# A nanobody against a saccharopine dehydrogenase-like protein

The surface covered by this nanobody, on a saccharopine dehydrogenase-like protein from Lacticaseibacillus, combined methionines and aromatic rings with exposed strand backbone and two arginines.

Target sequence: MEQVMPNQDIVFLASSSLVGNQNVVTAMKHTDVQRLIVAGGLGIDDEVAGKFGNWNARMMGDYTPYKQAAKVILDSGLNTTYLRMTWLYDENGNEKYQIVPEGQPLRGTQVTRQAVAKLVTAIVRQPSLYQYANIGVVEPGTEWDKPSFY

Starting nanobody: DVQLVESGGGLVQPGGSLRLSCAYSGSIYSINFVDWYRQAPGKERELVAGIHRYKGETADSTNYADSVKGRFTISRDSAKNTVYLQMNSLKPEDTAVYYCNAKVSDGFDGYQYWGQGTQVTVSS

Structure prediction before any mutation:
Amino acid sequence: MEQVMPNQDIVFLASSSLVGNQNVVTAMKHTDVQRLIVAGGLGIDDEVAGKFGNWNARMMGDYTPYKQAAKVILDSGLNTTYLRMTWLYDENGNEKYQIVPEGQPLRGTQVTRQAVAKLVTAIVRQPSLYQYANIGVVEPGTEWDKPSFY
Amino acid sequence: DVQLVESGGGLVQPGGSLRLSCAYSGSIYSINFVDWYRQAPGKERELVAGIHRYKGETADSTNYADSVKGRFTISRDSAKNTVYLQMNSLKPEDTAVYYCNAKVSDGFDGYQYWGQGTQVTVSS
Repeated sequence: MEQVMPNQDIVFLASSSLVGNQNVVTAMKHTDVQRLIVAGGLGIDDEVAGKFGNWNARMMGDYTPYKQAAKVILDSGLNTTYLRMTWLYDENGNEKYQIVPEGQPLRGTQVTRQAVAKLVTAIVRQPSLYQYANIGVVEPGTEWDKPSFY
Repeated sequence: DVQLVESGGGLVQPGGSLRLSCAYSGSIYSINFVDWYRQAPGKERELVAGIHRYKGETADSTNYADSVKGRFTISRDSAKNTVYLQMNSLKPEDTAVYYCNAKVSDGFDGYQYWGQGTQVTVSS
């Protein structure tokens, strides 16, 4: 049975620290708000491989805090869309994005902030999209050794 | 926000020298990638030199465009939050507006900042 969920309260969270994310989860459970969209980051599932994975590791350093921040969200039981975004940039007129399913290698090195905003808007307009999901977000055709702007 | 201010441009004879400075200020906790670009009239902006430091590394890495290798030297004075471009043996083809670019990241959420540019004119 497929259900449309109009008029749903939705929280959008730019992932921060373990403590900050936990505070949001706690507040949502206290107020019975269940729908959560999280702007998170690539690599929390060790999914970034190859030369890009090596470059990303050099840039990000210790991944422990990022993984801990992600875990409090993903284990919360909330109806979450967790966005594992690749490296963000701006390019006028470019709203292209591609979804990387959980468990698949993430190879796209960049995505525009506008493209991510387009995806988030689509989820807000139809909250049944990507329920309880951990998805990568990349720009198609950017499977390079590093983002083009580095 | 980060602010970049270039200085040191001017008019110089061929064979002369100039030192450009890029002073940066603001929230600079992760400025590890600073580049100099230049743009001559009617041409595309091109990379001139870069000075970069990756997490966990104690030394800067530098790179140069082929057209300036051996003549230009990029350096950093972290105590003064300034990157320098020492330009020696200047040629008329070095005439351009020189821009400082910094990349600041908070994890994968990175930003670029550009200075306003400083004019370098090499003319006899």

Numbering is sequential along each chain, with no antibody scheme. The binder's Phe33, in CDR1, lay against target Met59 and Tyr150. CDR2 met the helical residues Arg58 to Met60, while CDR3 reached target Trp87, Leu88, Arg113, Phe149 and Tyr150.

All structures and effects came from computational prediction, and none was confirmed by experiment. Each round edited the binder and was compared with the reference, the best design up to that point.

## Round 1: methionine in place of Lys55, leucine in place of Phe108

The modelled interaction got weaker. In CDR3, Phe108 had filled a pocket formed by target Gly40, Gly41, Leu42, Met85, Trp87 and Leu88. Leucine gained Met60 but lost Gly40, Met85 and Leu88, including a backbone hydrogen bond to the last, which may explain the drop. In CDR2, Met55 kept the backbone bond to target Arg58.

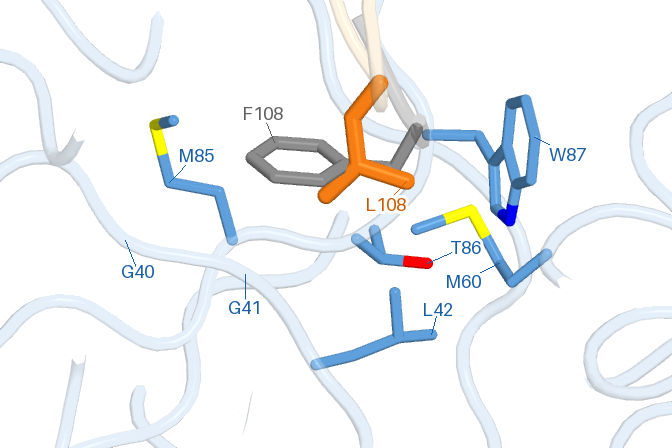
Leucine in place of Phe108 near target Leu42, Met85 and Trp87, with the old side chain gray, the new orange and target residues blue. Each close-up shows one of several predicted models, with close polar atoms joined by dashes; the text goes by what most predictions agree on, which may be fewer bonds.

## Round 2: glutamine in place of Lys55, aspartate in place of Phe108

Predicted affinity fell sharply, and no reliable binding arrangement emerged. Burying a carboxylate in Phe108's nonpolar pocket would be costly, though glutamine may have contributed.

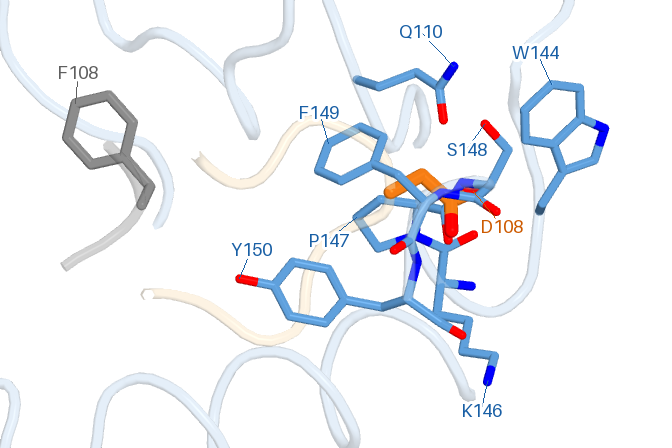
Aspartate in place of Phe108, overlaid on the reference pose, with target Trp144, Phe149 and Tyr150.

## Round 3: valine in place of Phe108, arginine in place of Gly110

This variant ranked far lower, with its placement uncertain. Binder Gly110 had hydrogen-bonded through its backbone to target Arg113. Arginine there might crowd or repel that residue, while valine might underfill the pocket.

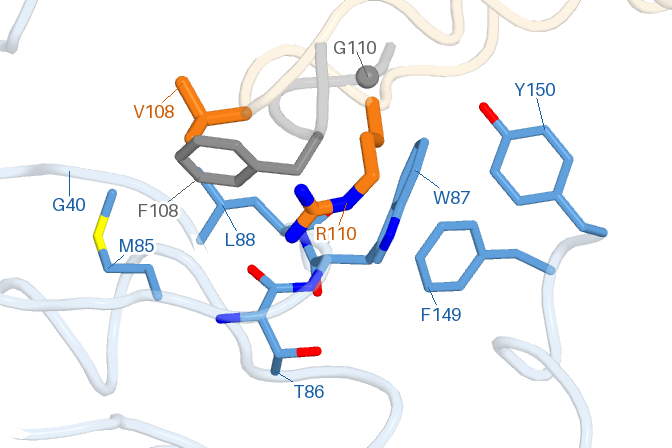
Valine in place of Phe108 and arginine in place of Gly110, overlaid on the reference pose, with target Trp87 and Leu88.

## Round 4: valine in place of Phe33, asparagine in place of Lys55, glutamate in place of Asp109

The result was a predicted loss, without a dependable structure. Valine offered less surface than Phe33 for target Met59 and Tyr150, asparagine shortened a side chain that had touched Met60, and glutamate lengthened the salt-bridge partner of Arg113. Any could have mattered.

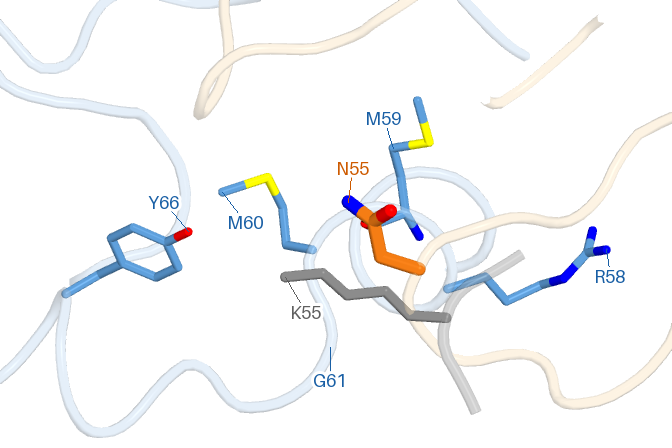
Asparagine in place of Lys55, with target Arg58, Met59 and Met60.

## Round 5: arginine in place of Lys55, arginine in place of Glu57, leucine in place of Gly107

A much weaker binder was expected, and its position was unresolved. Binder Glu57 had formed a salt bridge with target Arg58, so two new arginines nearby plausibly replaced attraction with repulsion. Gly107 had only grazed the target.

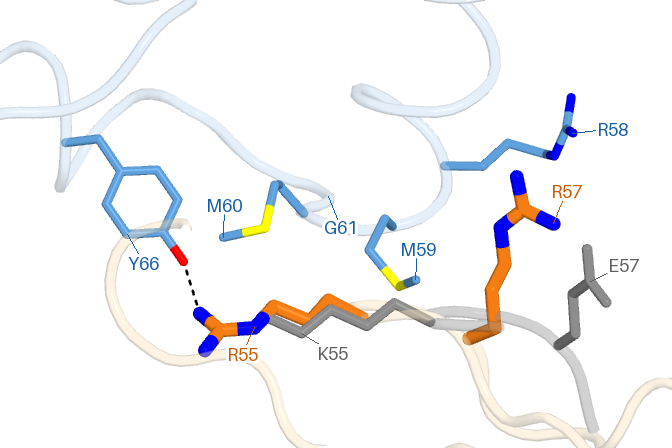
Arginines in place of Lys55 and Glu57, with target Arg58 and Met60.

## Round 6: arginine in place of Lys103, proline in place of Phe108

The modelled interaction weakened greatly, leaving no trustworthy contacts. In CDR3, Lys103 had rested against target Phe149 and Tyr150, where arginine's broader tip may have fitted poorly. Proline's share in the loss could not be separated.

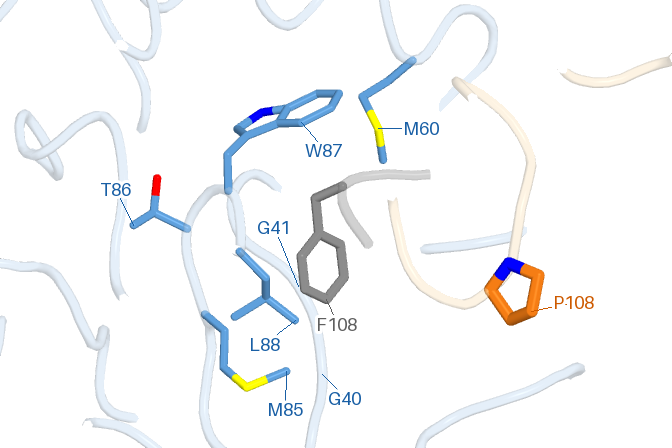
Proline in place of Phe108, overlaid on the reference pose, with target Met85, Trp87 and Leu88.

## Round 7: isoleucine in place of Tyr54, leucine in place of Phe108

The predicted loss was large, and docking was uncertain. Tyr54 in CDR2 had packed against target Arg58 and Met59, both good partners for an aromatic ring. Leucine had cost less in round 1, casting suspicion on isoleucine.

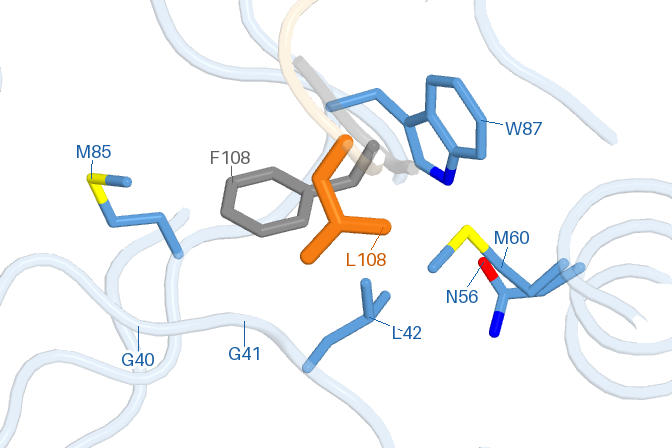
Leucine in place of Phe108, with target Leu42, Met60 and Trp87.

## Round 8: valine in place of Ile31, valine in place of Gly110, arginine in place of Tyr111

Predicted affinity rose, and this design became the reference with all three edits. Val110 kept the backbone bond to target Arg113, added one with Leu88, and packed against Trp87, Phe149 and Tyr150. Covering those rings was a plausible source of the gain, though not an isolated one.

Framework Ser61 also gained a hydrogen bond to target Arg58. Position 31 made no lasting contact either way. Arg111 traded tyrosine's packing on target Arg113 for a nearby like charge, which offered no obvious benefit.

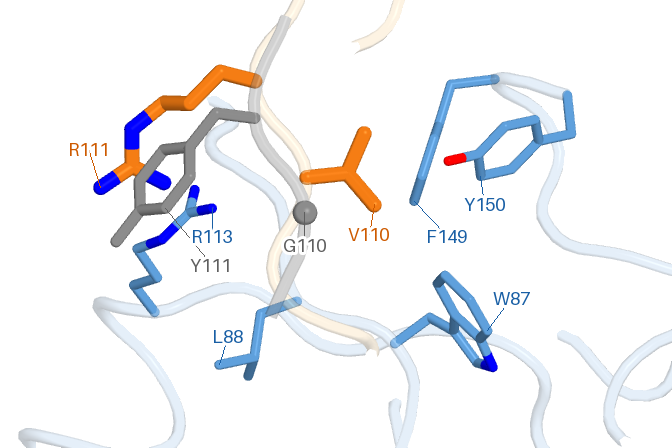
Valine in place of Gly110 and arginine in place of Tyr111, with target Trp87, Arg113, Phe149 and Tyr150.

## Round 9: proline in place of Phe108, serine in place of Asp109

The ranking was essentially unchanged, so the reference stayed. Proline touched target Leu42, Met60 and Trp87 and preserved the backbone bond to Leu88. Serine replaced the salt bridge to Arg113 with a hydrogen bond. Meanwhile, binder Ser105 gained packing on target Trp87 as Val110 lost it.

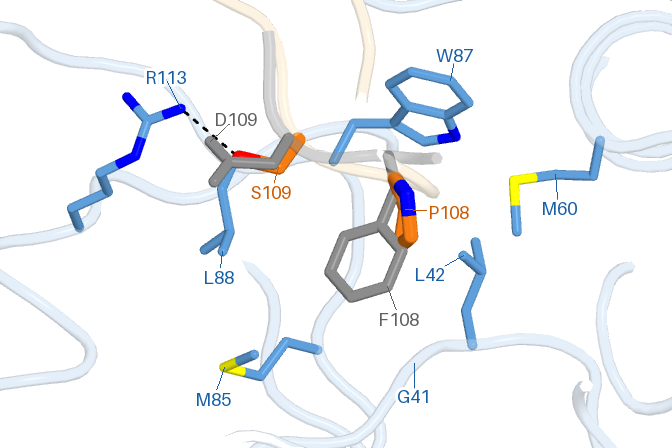
Proline in place of Phe108 and serine in place of Asp109, with target Trp87, Leu88 and Arg113.

## Round 10: histidine in place of Lys55, leucine in place of Gly107, tyrosine in place of Phe108

Predicted affinity held level, and the edits were not kept. Tyrosine retained phenylalanine's contacts and hydrogen-bonded to the backbone of target Gly40 and Gly41. Leu107 packed on target Met60 and Tyr66, and His55 restored a backbone bond to Arg58 that the reference lacked. Why these additions brought no gain was unclear.

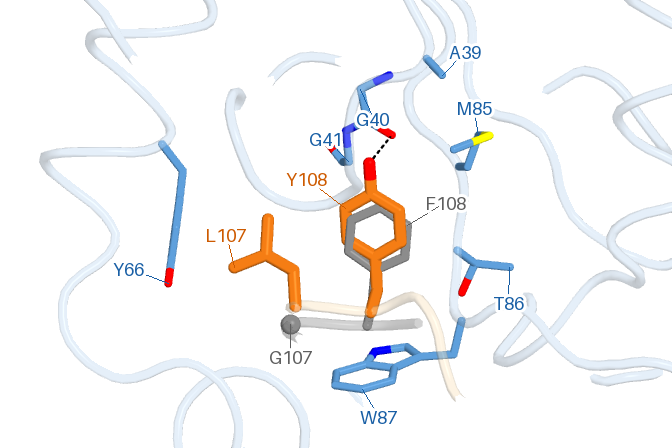
Leucine in place of Gly107 and tyrosine in place of Phe108, with target Gly40, Gly41 and Tyr66.

## Round 11: aspartate in place of Ser105, tyrosine in place of Phe108

The design ranked much lower and had no settled pose. Ser105 had lightly brushed target Trp87 and Tyr150. Since tyrosine had been accommodated in round 10, a carboxylate beside those rings was the likelier problem.

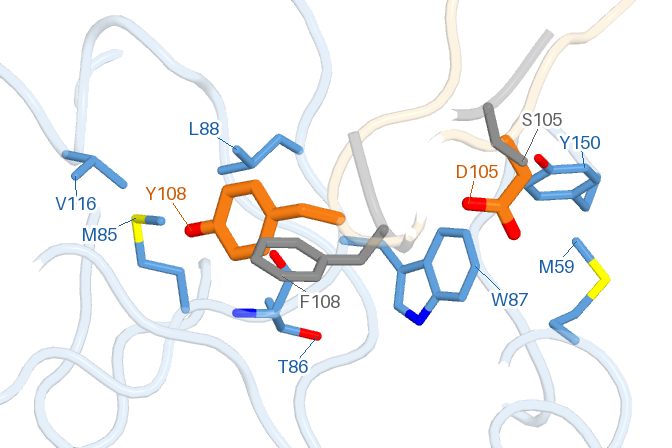
Aspartate in place of Ser105 and tyrosine in place of Phe108, overlaid on the reference pose, with target Trp87 and Tyr150.

## Round 12: tryptophan in place of Tyr54, asparagine in place of Arg111

Predicted affinity dropped steeply, and the complex was poorly defined. Tryptophan may not have matched Tyr54's fit against target Arg58 and Met59. Removing the positive charge beside target Arg113 did not rescue the pair.

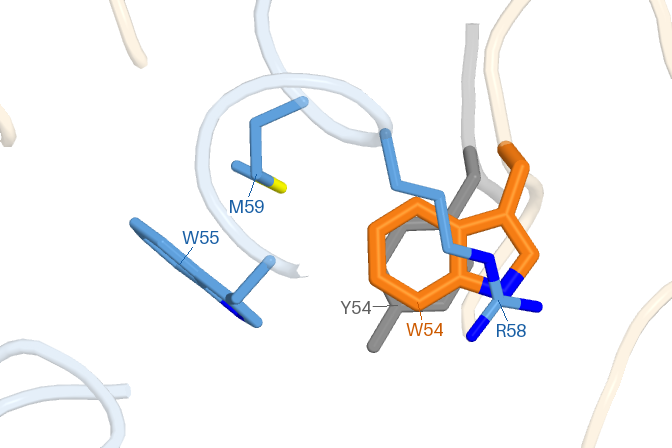
Tryptophan in place of Tyr54, overlaid on the reference pose, with target Trp55, Arg58 and Met59.

## Round 13: threonine in place of Ser105, isoleucine in place of Asp109, lysine in place of Arg111

This brought a large predicted loss, with no credible placement. Unlike aspartate or serine, isoleucine's side chain could not hydrogen-bond to target Arg113. That was a possible cause, although the two milder edits were not tested separately.

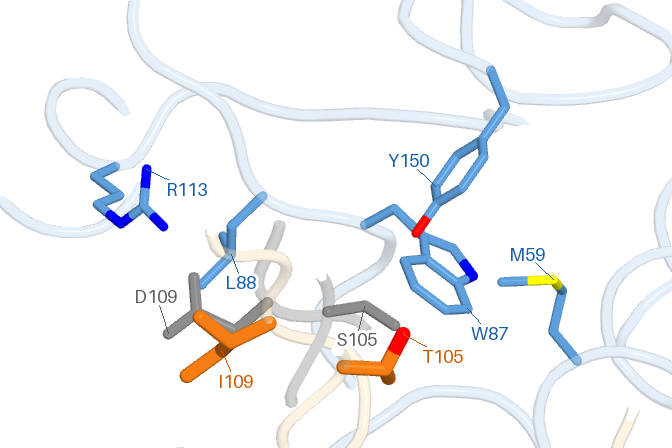
Threonine in place of Ser105 and isoleucine in place of Asp109, with target Trp87, Leu88 and Arg113.

## Round 14: histidine in place of Tyr54, tyrosine in place of Phe108

The modelled interaction became far weaker and its geometry uncertain. Given Tyr108's fit in round 10, the smaller, more polar histidine may have been a poor partner for target Arg58 and Met59.

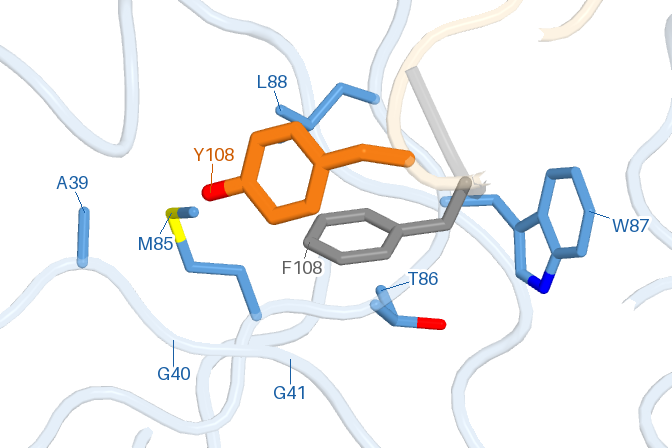
Tyrosine in place of Phe108, overlaid on the reference pose, with target Gly40, Gly41 and Trp87.

## Round 15: glutamine in place of Tyr54, tryptophan in place of Phe108

This variant was expected to be a far weaker binder, and it could not be placed reliably. Glutamine removed the ring beside target Arg58 and Met59, while tryptophan may have overfilled the pocket.

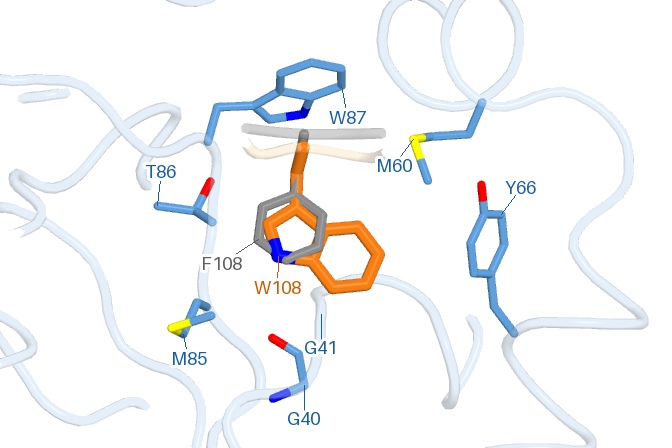
Tryptophan in place of Phe108, with target Gly41, Met85 and Trp87.

## Round 16: isoleucine in place of Asp106, proline in place of Phe108

The modelled interaction got stronger, and both edits entered the reference. Proline again gave up the deeper pocket contacts, packed on target Leu42, Met60 and Trp87, and kept the backbone bond to Leu88. Unlike in round 9, Asp109's salt bridge remained.

Position 106 had no persistent contact before or after, so the contacts did not explain the gain. The pair may have favored a suitable CDR3 shape, since proline restricts the backbone.

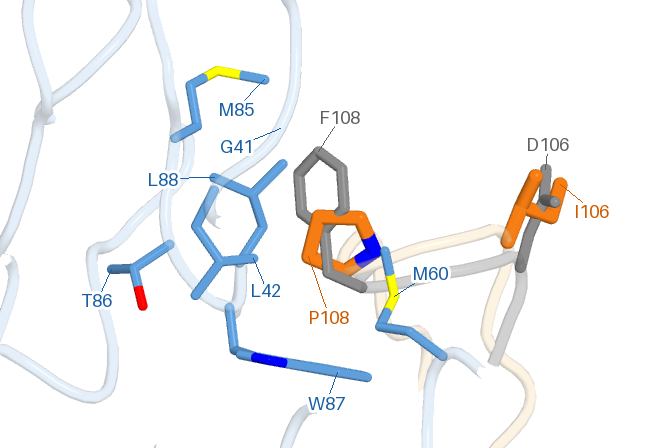
Isoleucine in place of Asp106 and proline in place of Phe108, with target Leu42, Met60, Trp87 and Leu88.

## Round 17: glycine in place of Pro108, glutamate in place of Asp109, glutamate in place of Gln112

Predicted affinity fell a long way, with no clear binding mode. Glycine removed proline's packing and probably loosened the loop, while Glu109 may have misaligned the salt bridge to target Arg113. Gln112 had only skimmed target Phe149.

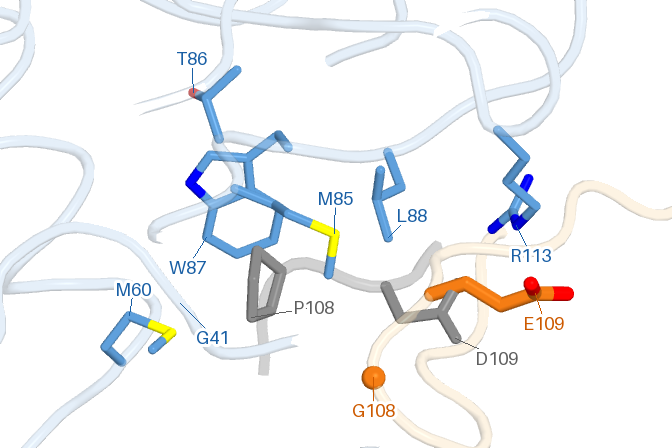
Glycine in place of Pro108 and glutamate in place of Asp109, overlaid on the reference pose, with target Trp87, Leu88 and Arg113.

## Round 18: isoleucine in place of Lys103, methionine in place of Pro108, aspartate in place of Arg111

The variant ranked far lower, and its pose was unreliable. Isoleucine could not reproduce Lys103's hydrogen bond to the backbone of target Phe149, and methionine gave up proline's rigidity. Any attraction between Asp111 and target Arg113 did not compensate.

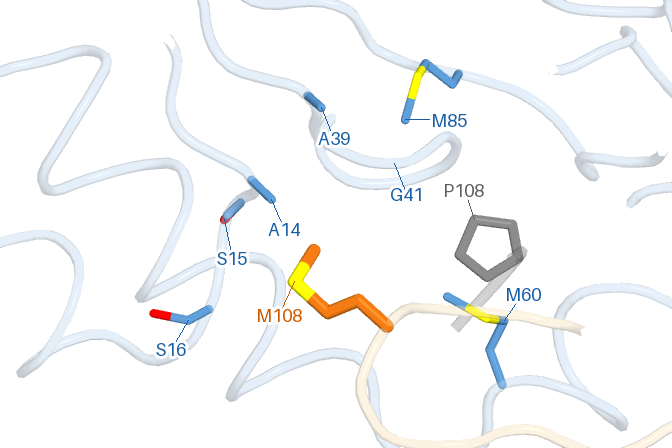
Methionine in place of Pro108, overlaid on the reference pose, with target Gly41, Met60 and Met85.

## The best design

The round 16 design ranked far above the start, with a moderately confident predicted interface. It carried Val31, Ile106, Pro108, Val110 and Arg111.

Final sequence: DVQLVESGGGLVQPGGSLRLSCAYSGSIYSVNFVDWYRQAPGKERELVAGIHRYKGETADSTNYADSVKGRFTISRDSAKNTVYLQMNSLKPEDTAVYYCNAKVSIGPDVRQYWGQGTQVTVSS

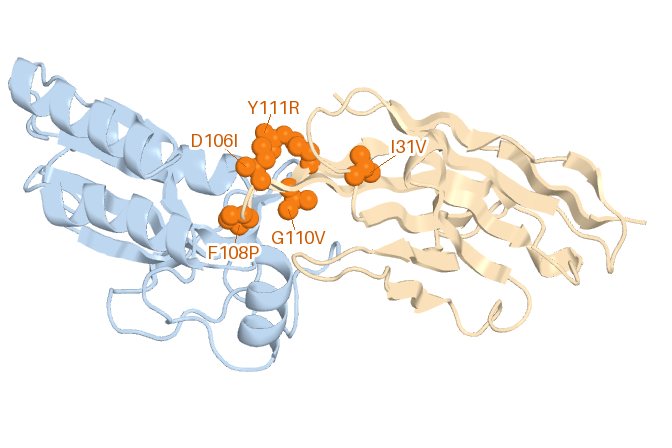
The final complex, with the target pale blue, the binder pale orange and side chains that differ from the start as orange spheres.

## What this target wants

The predictions favored a CDR3 that paired its backbone with target Leu88 and covered the neighboring nonpolar surface. At binder position 108, proline, phenylalanine and tyrosine could each fit, depending on the accompanying edits. Position 109 suited a short polar partner for target Arg113, with aspartate in the best design, and position 110 suited a compact hydrophobe such as valine against Trp87, Phe149 and Tyr150.

They also favored keeping binder Lys103 against target Phe149 and Tyr150, Phe33 and Tyr54 around Met59, and Glu57 opposite Arg58. Every variant replacing Tyr54 or Lys103 ranked far lower, as did those with aspartate at 105 or 108, or arginine at 57 or 110. These are the changes the predictions argued against, although edits always came in groups, so each preference remains an inference.